Client: My target is an SRPBCC family protein from Pseudonocardiaceae: MTASVNMSSSGDGAQRDTADYQRNTHFDASPEVVFEAITTAAGVAAWWAPATGSGIAGGELRLTMGPPEPLVLHVDVAQPSSKVVWSVLACPFLPDWDGTTITFELRPGQGGGCELAFRHRGLTPQLECYDQCQNGWDHFIPSLGLYAEAGQGNPRGSDADLARREARDRARTASAV

My starting design is a 75-residue minibinder: MSEREEYRRRNRELYEEYERESLRLERQARAREAGPGSPGALDDEEFEEFLREYRRVLQKFLNFLREARRRLKRQ

The two are predicted to dock like this:
Amino acid sequence: MTASVNMSSSGDGAQRDTADYQRNTHFDASPEVVFEAITTAAGVAAWWAPATGSGIAGGELRLTMGPPEPLVLHVDVAQPSSKVVWSVLACPFLPDWDGTTITFELRPGQGGGCELAFRHRGLTPQLECYDQCQNGWDHFIPSLGLYAEAGQGNPRGSDADLARREARDRARTASAV
Amino acid sequence: MSEREEYRRRNRELYEEYERESLRLERQARAREAGPGSPGALDDEEFEEFLREYRRVLQKFLNFLREARRRLKRQ
Repeated sequence: MTASVNMSSSGDGAQRDTADYQRNTHFDASPEVVFEAITTAAGVAAWWAPATGSGIAGGELRLTMGPPEPLVLHVDVAQPSSKVVWSVLACPFLPDWDGTTITFELRPGQGGGCELAFRHRGLTPQLECYDQCQNGWDHFIPSLGLYAEAGQGNPRGSDADLARREARDRARTASAV
Repeated sequence: MSEREEYRRRNRELYEEYERESLRLERQARAREAGPGSPGALDDEEFEEFLREYRRVLQKFLNFLREARRRLKRQ
């Protein structure tokens, strides 16, 4: 009963071994609002983690995600209301992120909303960090949506973030042999 | 296991240890903000002992990152 940990390990092995993390979702907020949320340090801080720097094309964002050494992102692309691409220049606490890219593709959705196609190129199931990073993105992409829709995300340090991290920690401790 | 795989495994182990202590620190900050007698809040002596352990875990992780950075710049 308590044996199986995640359902994807056996059934989706080939997909997990080669596929980048992807997430397609709808937000009840315009592409312009979502674009602002991912191209400003204040926006990124509101849904993800404390951030400084510049979110416009050619800029660098620096995020503090616990350890004092920051995640450093270069903004390769920031096409208004349609596309943002970040290259990971340095992620000392998760070195598998170095040289990966993060892409947000935005399109108008129903009712004035936004369709987001999110992809973290290079973040694949065979990486040691994948489970942890998938857990993170499964939380922070919806957090982006909440911020864009209602002005209040669930960034690092929020109640929802702490609850997520506690739940993950309990699950890992309960499955430890 | 390749050198890169061993590095990633060790990085993950140390990061997870740090993350667990970081989570405890954040929970304590919240509990103690609500008042010294609130549920789950450590008293001052317990909190100082926790901080000592937290700093030790953090320093271990930072030392590892520093060594890894030095090896990557070695060309």

Where do they meet?

Consultant: The binder's first helix runs from the target's P95, D96 and E128, past Q132, to a charged stretch spanning R156 to R172, with the hydrophobic L162 in its midst. The second helix rests on target loops containing P67, P68, P92 and F93. Every structure and binding effect here is computed, not measured.

Client: In the binder's first helix, E16 pairs with target R168 and R172, E19 with R165, and R20 with D169, while L23 touches L162, R165 and E166. Label E16->F + E19->N + R20->E + L23->F as gain, loss or neutral.

Consultant: A large predicted loss. No reliable bound arrangement emerges. Removing or reversing complementary charges probably hurts, though no single mutation can be blamed.

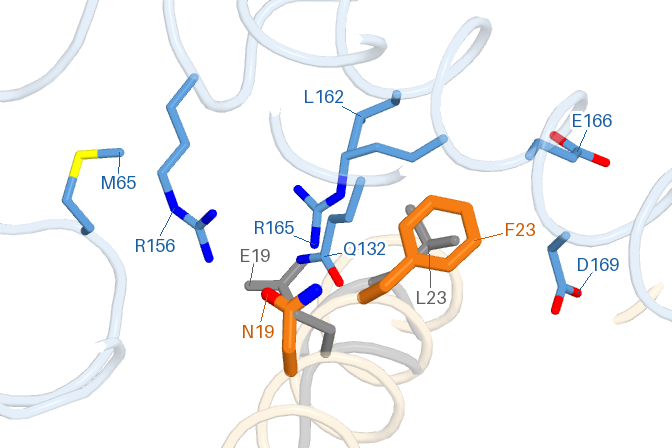
L23->F and E19->N near target L162, R165 and E166, with old side chains gray, new ones orange and target residues blue. Here and below, any dashes link polar atoms that lie close in one sampled model; the text follows the consensus of the predictions, so the two can differ.

Client: Binder R8, early in the first helix, forms a salt bridge with target D96. Tell me plainly whether R8->D helps or harms.

Consultant: Neither, really, as modelled. D8 lies against target E128 despite their like charges, and a few contacts elsewhere disappear. The D96 bridge seems dispensable.

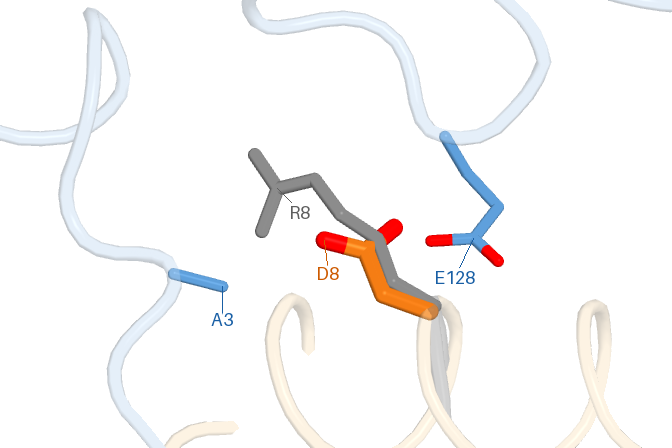
R8->D near target A3 and E128, with the old binder laid onto the new pose.

Client: Binder Y15 nestles against target P67, F93, L94 and Q132. Say whether Y15->L raises binding.

Consultant: It doesn't; predicted binding is flat. Leucine keeps the L94 and Q132 contacts, which may be enough here. The starting design remains the incumbent.

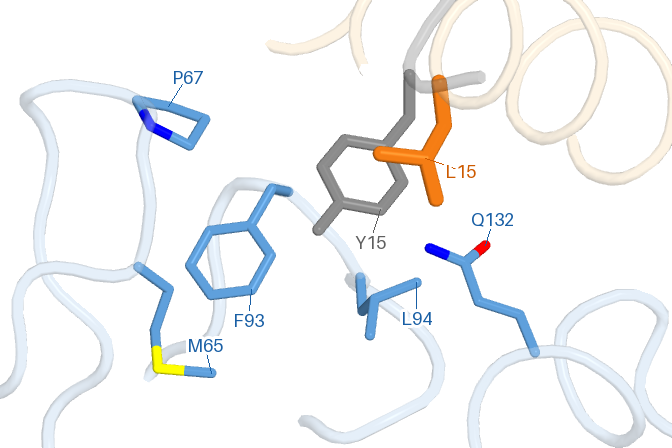
Y15->L beside target P67, F93, L94 and Q132.

Client: Binder R8 and Y15 sit as before, R27 pairs with target E166, and second-helix F61 touches target P67 and F93. What's the likely effect of R8->L + Y15->D + R27->E + F61->H?

Consultant: Likely a large loss, with no dependable placement on the target. Aspartate and histidine may suit the hydrophobic loops poorly, and E27 could repel E166.

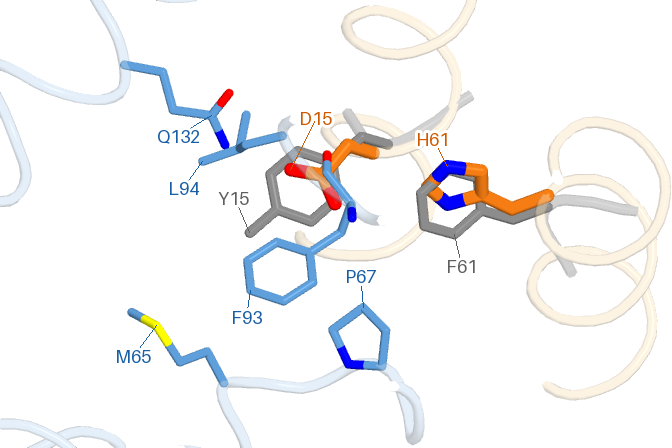
Y15->D and F61->H near target P67, F93 and L94, with the variant laid onto the earlier pose.

Client: Binder R8 meets target D96, L23 meets L162, R165 and E166, and second-helix L62 meets target P68. What happens to affinity with R8->Y + L23->W + L62->M?

Consultant: Predicted affinity falls sharply, and the binder's position becomes uncertain. Tryptophan may be too bulky at 23, as phenylalanine may be, but both come with other mutations.

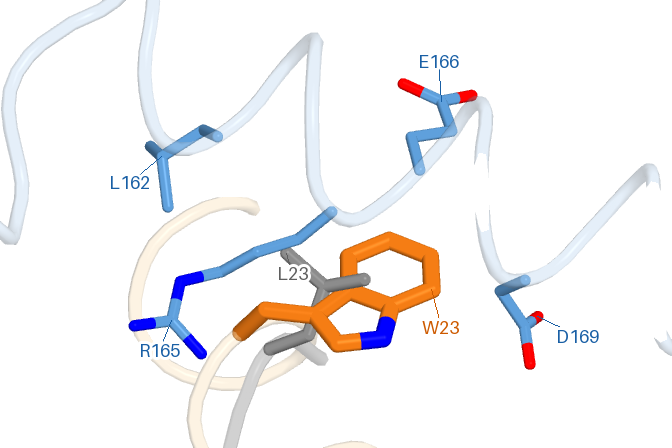
L23->W among target L162, R165, E166 and D169.

Client: Binder N11, in the first helix, rests on target P95. Is N11->L a gain, a loss or neutral?

Consultant: Neutral, by prediction. Leucine rests on P95 too, so making that contact more hydrophobic apparently adds little.

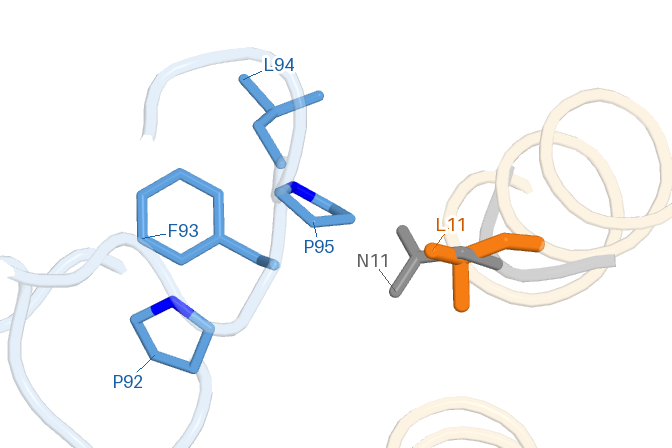
N11->L beside target P92, F93, L94 and P95.

Client: Starting again from asparagine against target P95, does N11->Y help or harm?

Consultant: It helps greatly in the predictions, and this design becomes the incumbent. Y11 lies against target E128 and C129 and hydrogen-bonds to Q132. Its long, polar-tipped ring probably reaches a surface that asparagine and leucine cannot.

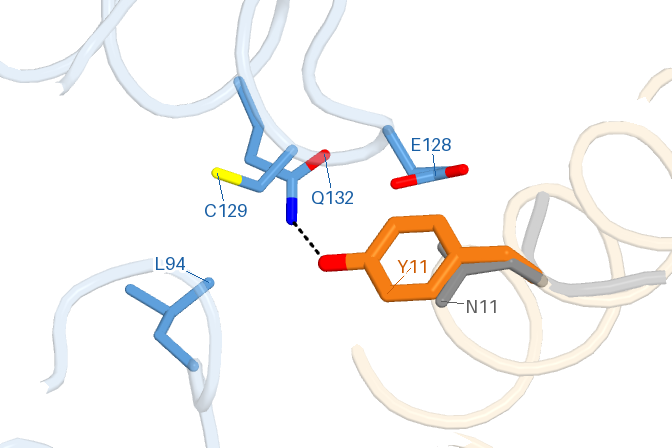
N11->Y near target E128, C129 and Q132, with the old binder laid onto the new pose.

Client: Binder E16 now pairs with target R172, L23 touches R165 and E166, and R30 engages G157, D159 and L162. Binder K73 has no lasting partner. Does E16->S + L23->V + R30->K + K73->A raise binding?

Consultant: It does, as computed, and all four carry forward. S16 hydrogen-bonds to R172, V23 keeps leucine's neighbors, and K30 retains the G157 backbone hydrogen bond, D159 salt bridge and L162 contact. Binder R27 gains a bridge to D159, and R20 settles against target D169. Smaller side chains may let the helix seat better, but their shares are unresolved.

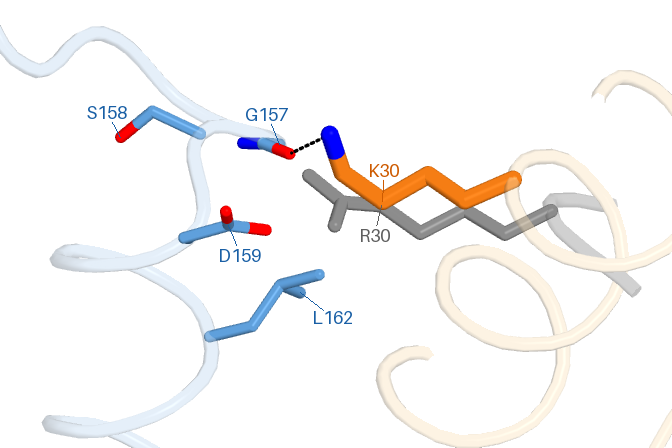
R30->K beside target G157, S158, D159 and L162.

Client: Binder R4 has no stable contact, Y7 touches target E128, Y11 hydrogen-bonds to Q132 and the F93 backbone, and Y15 touches Q132. What's the likely effect of R4->N + Y7->F + Y11->M + Y15->F?

Consultant: Likely a large loss. N4 stays free, F7 and M11 only graze E128, and F15 still meets Q132. Losing Y11's interactions is a plausible cause, though not isolated here.

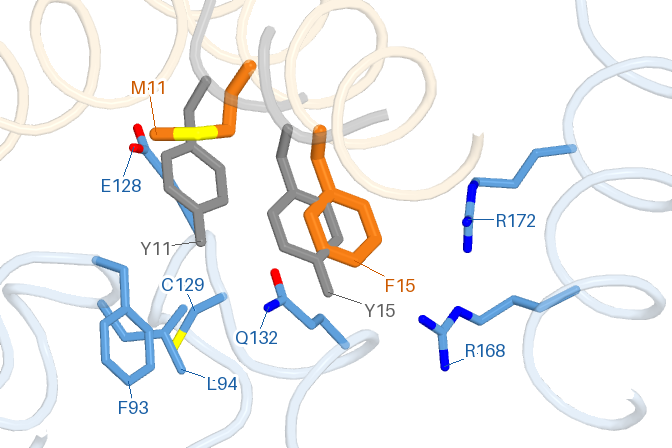
Y11->M and Y15->F near target F93, E128, C129 and Q132.

Client: Binder E19 lies against target R165 in a salt bridge. What happens to affinity with E19->D?

Consultant: Modelled affinity holds steady. The shorter acid keeps the bridge, suggesting that charge matters more than length. The incumbent retains E19.

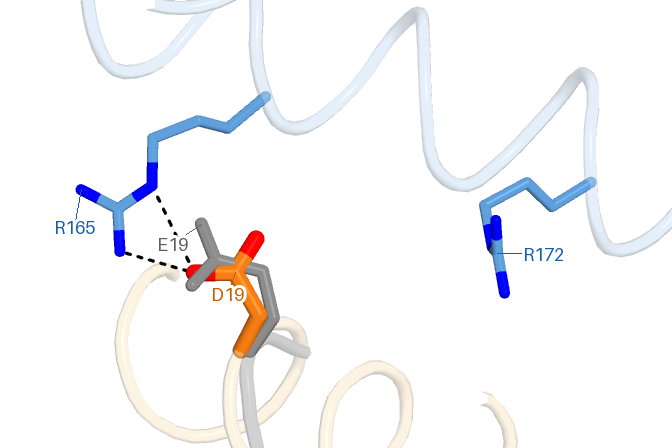
E19->D with target R165 and R172.

Client: Binder V23 touches target R165 and E166, K30 engages G157, D159 and L162, and second-helix R69 touches target P95 and pairs with D98. How would you label V23->E + K30->R + R69->T?

Consultant: A large predicted loss, without a convincing docked structure. Arginine at 30 is tolerated in earlier designs, so suspicion falls on placing an acid beside E166, or possibly on threonine at 69.

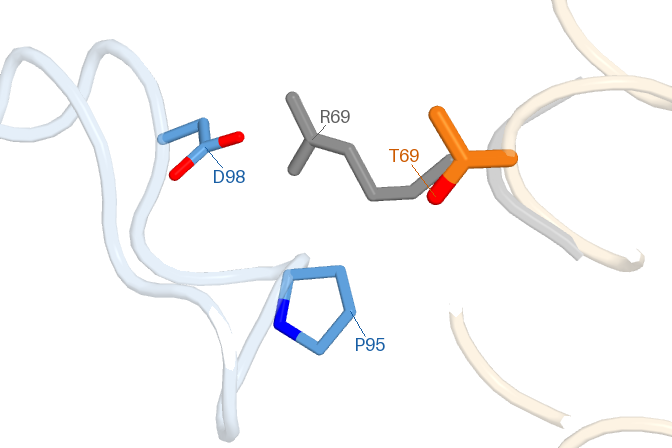
R69->T near target P95 and D98, with the variant laid onto the earlier pose.

Client: Binder S16 hydrogen-bonds to target R172. Tell me whether S16->N helps or harms.

Consultant: Neither, really, in the predictions. Asparagine touches R172 without the hydrogen bond, so that bond seems to contribute little. S16 stays.

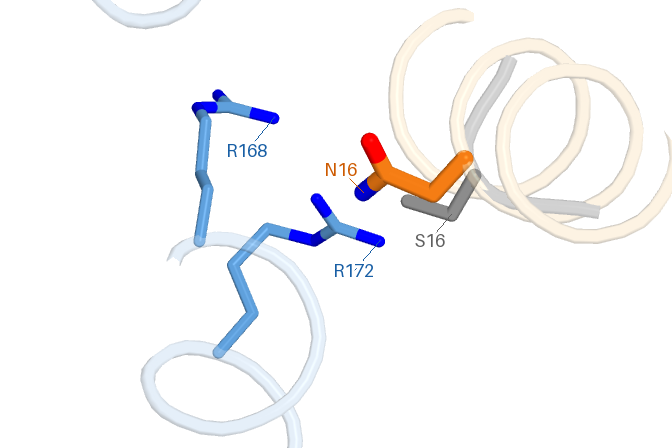
S16->N beside target R168 and R172.

Client: Binder Y15 leans on target Q132. Say whether Y15->W raises binding.

Consultant: It doesn't; computed binding is flat. Tryptophan keeps the contact and adds a hydrogen bond to Q132. The contacts don't explain why that brings no benefit.

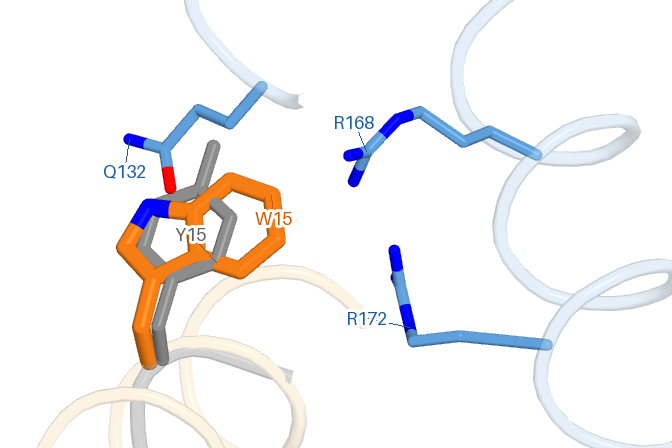
Y15->W with target Q132, R168 and R172.

Client: Binder Y11 hydrogen-bonds to the target's Q132 and F93 backbone. What's the likely effect of reverting it, Y11->N?

Consultant: Likely a large loss. Asparagine finds no lasting partner, and binder L65 loses touch with target P95. This lone mutation supports tyrosine's role as an anchor.

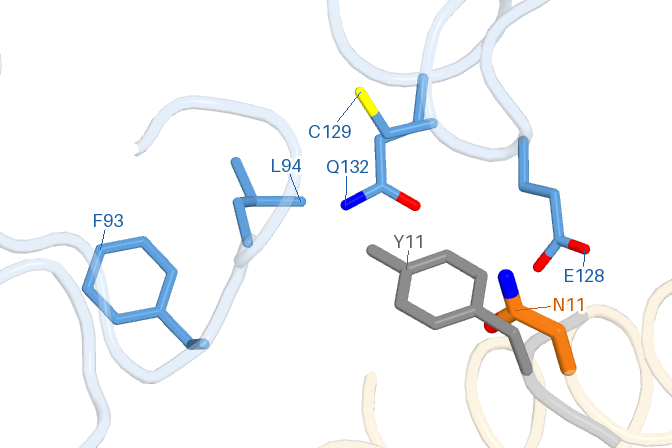
Y11->N near target F93, E128, C129 and Q132.

Client: Back at binder Y15, against target Q132, what happens to affinity with Y15->F?

Consultant: Predicted affinity holds steady, leaving the incumbent in place. The ring still meets Q132, so its hydroxyl looks unnecessary. That also suggests Y15->F alone doesn't account for the loss in the design containing Y11->M.

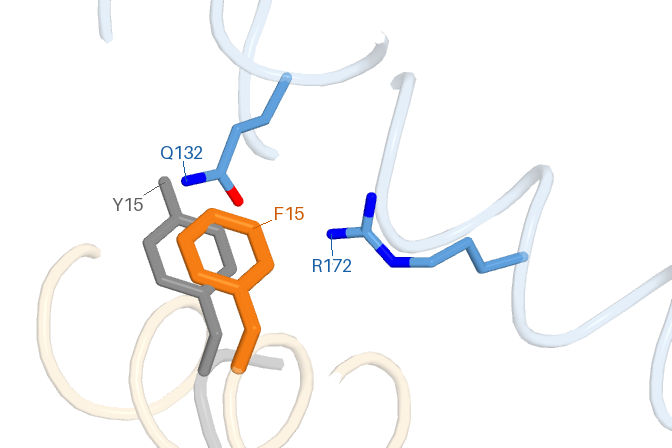
Y15->F beside target Q132 and R172.

Client: Binder E19 pairs with target R165, F61 touches F93, and R69 meets P95 and D98. Label E19->K + F61->I + R69->K as gain, loss or neutral.

Consultant: A large computed loss, with no trustworthy binding geometry. Lysine at 19 would face target arginines, making repulsion a reasonable guess, though the second-helix mutations may contribute.

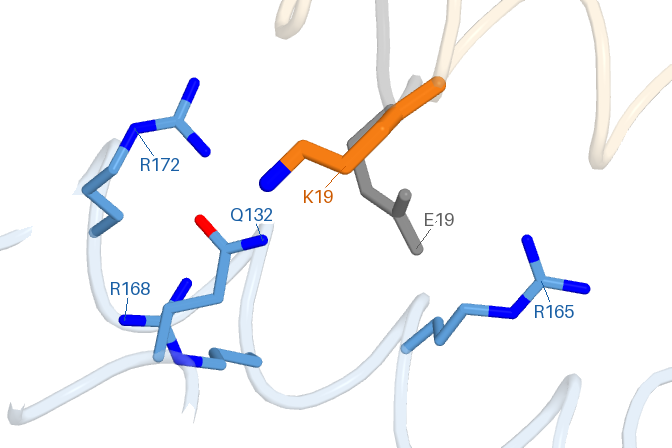
E19->K near target R165, R168 and R172.

Client: Binder Y11 bonds to target F93 and Q132, R20 pairs with D169, and R27 bridges D159 and E166 while touching L162. Does Y11->F + R20->Q + R27->Q help or harm?

Consultant: It harms predicted binding severely. F11 rests on target E128 and C129 without tyrosine's hydrogen bonds. Q20 still touches D169 and Q27 hydrogen-bonds to E166, but their salt bridges are gone. The missing hydroxyl, the missing charges or both could be responsible.

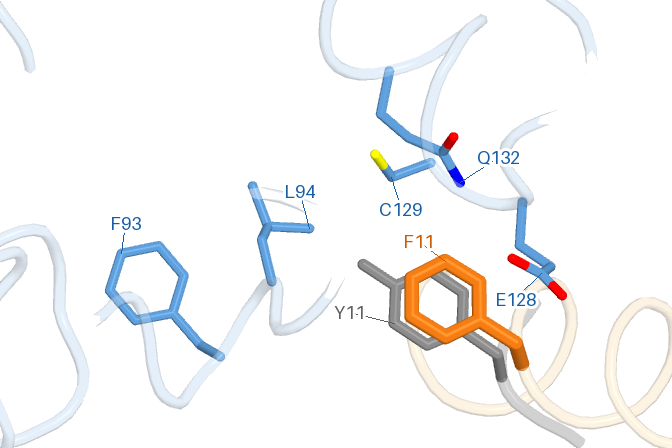
Y11->F among target F93, E128, C129 and Q132.

Client: Binder E26 bridges target R156 and R165, touches L162 and sits near the like-charged D161. Binder R27 meets target D159, L162 and E166, and R69 meets P95 and D98. Does E26->I + R27->Y + R69->N raise binding?

Consultant: It does, as modelled, giving a new incumbent. I26 lies against R156, L162 and R165, Y27 covers L162 and hydrogen-bonds to E166, and N69 has no regular partner. The binder shifts, with its E19 trading target R165 for R168 and its Y18 moving from target P67 to F93. Better burial of L162 and relief of repulsion from D161 may outweigh the lost salt bridges, though no mutation is isolated.

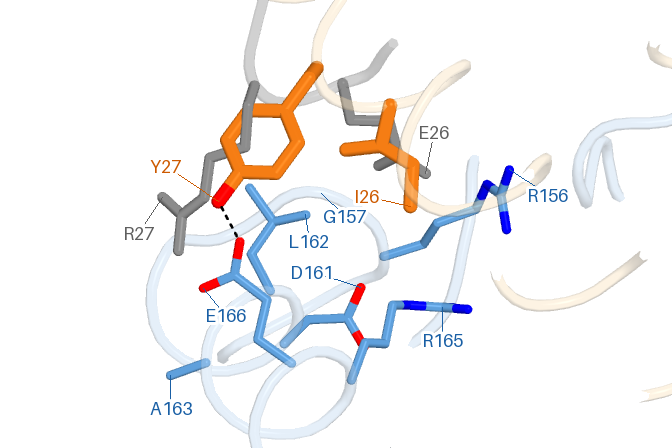
E26->I and R27->Y near target R156, D161, L162, R165 and E166.

Client: Which design is best overall?

Consultant: That incumbent, which has a confidently modelled interface and is predicted to bind far better than the start. It carries N11->Y + E16->S + L23->V + E26->I + R27->Y + R30->K + R69->N + K73->A, and reads: MSEREEYRRRYRELYSEYERESVRLIYQAKAREAGPGSPGALDDEEFEEFLREYRRVLQKFLNFLREANRRLARQ

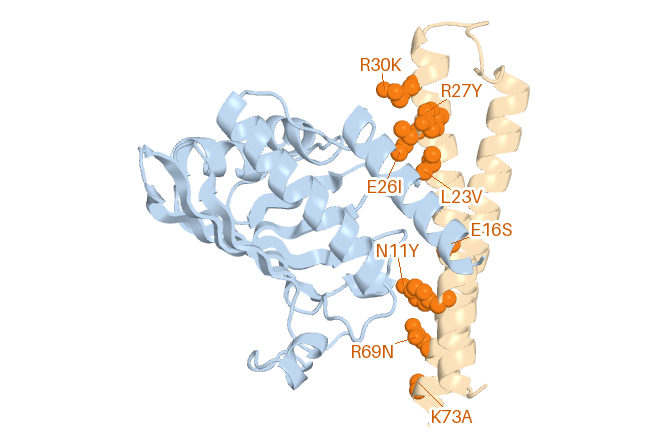
The whole final complex, with the target pale blue, the binder pale orange and side chains that differ from the start as orange spheres.

Client: So what does this target want from a binder?

Consultant: The predictions most clearly favor tyrosine at binder position 11, beside target E128, C129 and Q132. Its hydrogen bonds vary between designs and are absent in the final one, so the ring's fit may matter as well as its hydroxyl.

Along the charged stretch, they favor an acid at binder 19 facing the target's arginines, and bases at 20 and 30 facing target D169 and D159. Around target L162 and R165, the preferred combination is a compact hydrophobic residue at 23, isoleucine at 26 and tyrosine at 27, although that evidence comes from grouped mutations. Binder Y18, L58, L62 and L65 provide hydrophobic cover for the target loops at P67, F93 and P95.

Binder position 15 accepts leucine or any of the aromatics tried, and 16 accepts serine or asparagine, so an extra hydrogen bond is no guarantee of improvement. The predictions argue against giving up Y11 and, more tentatively, against bulky aromatics or an acid at 23, aspartate at 15, and reversed charges at 19, 20 or 27.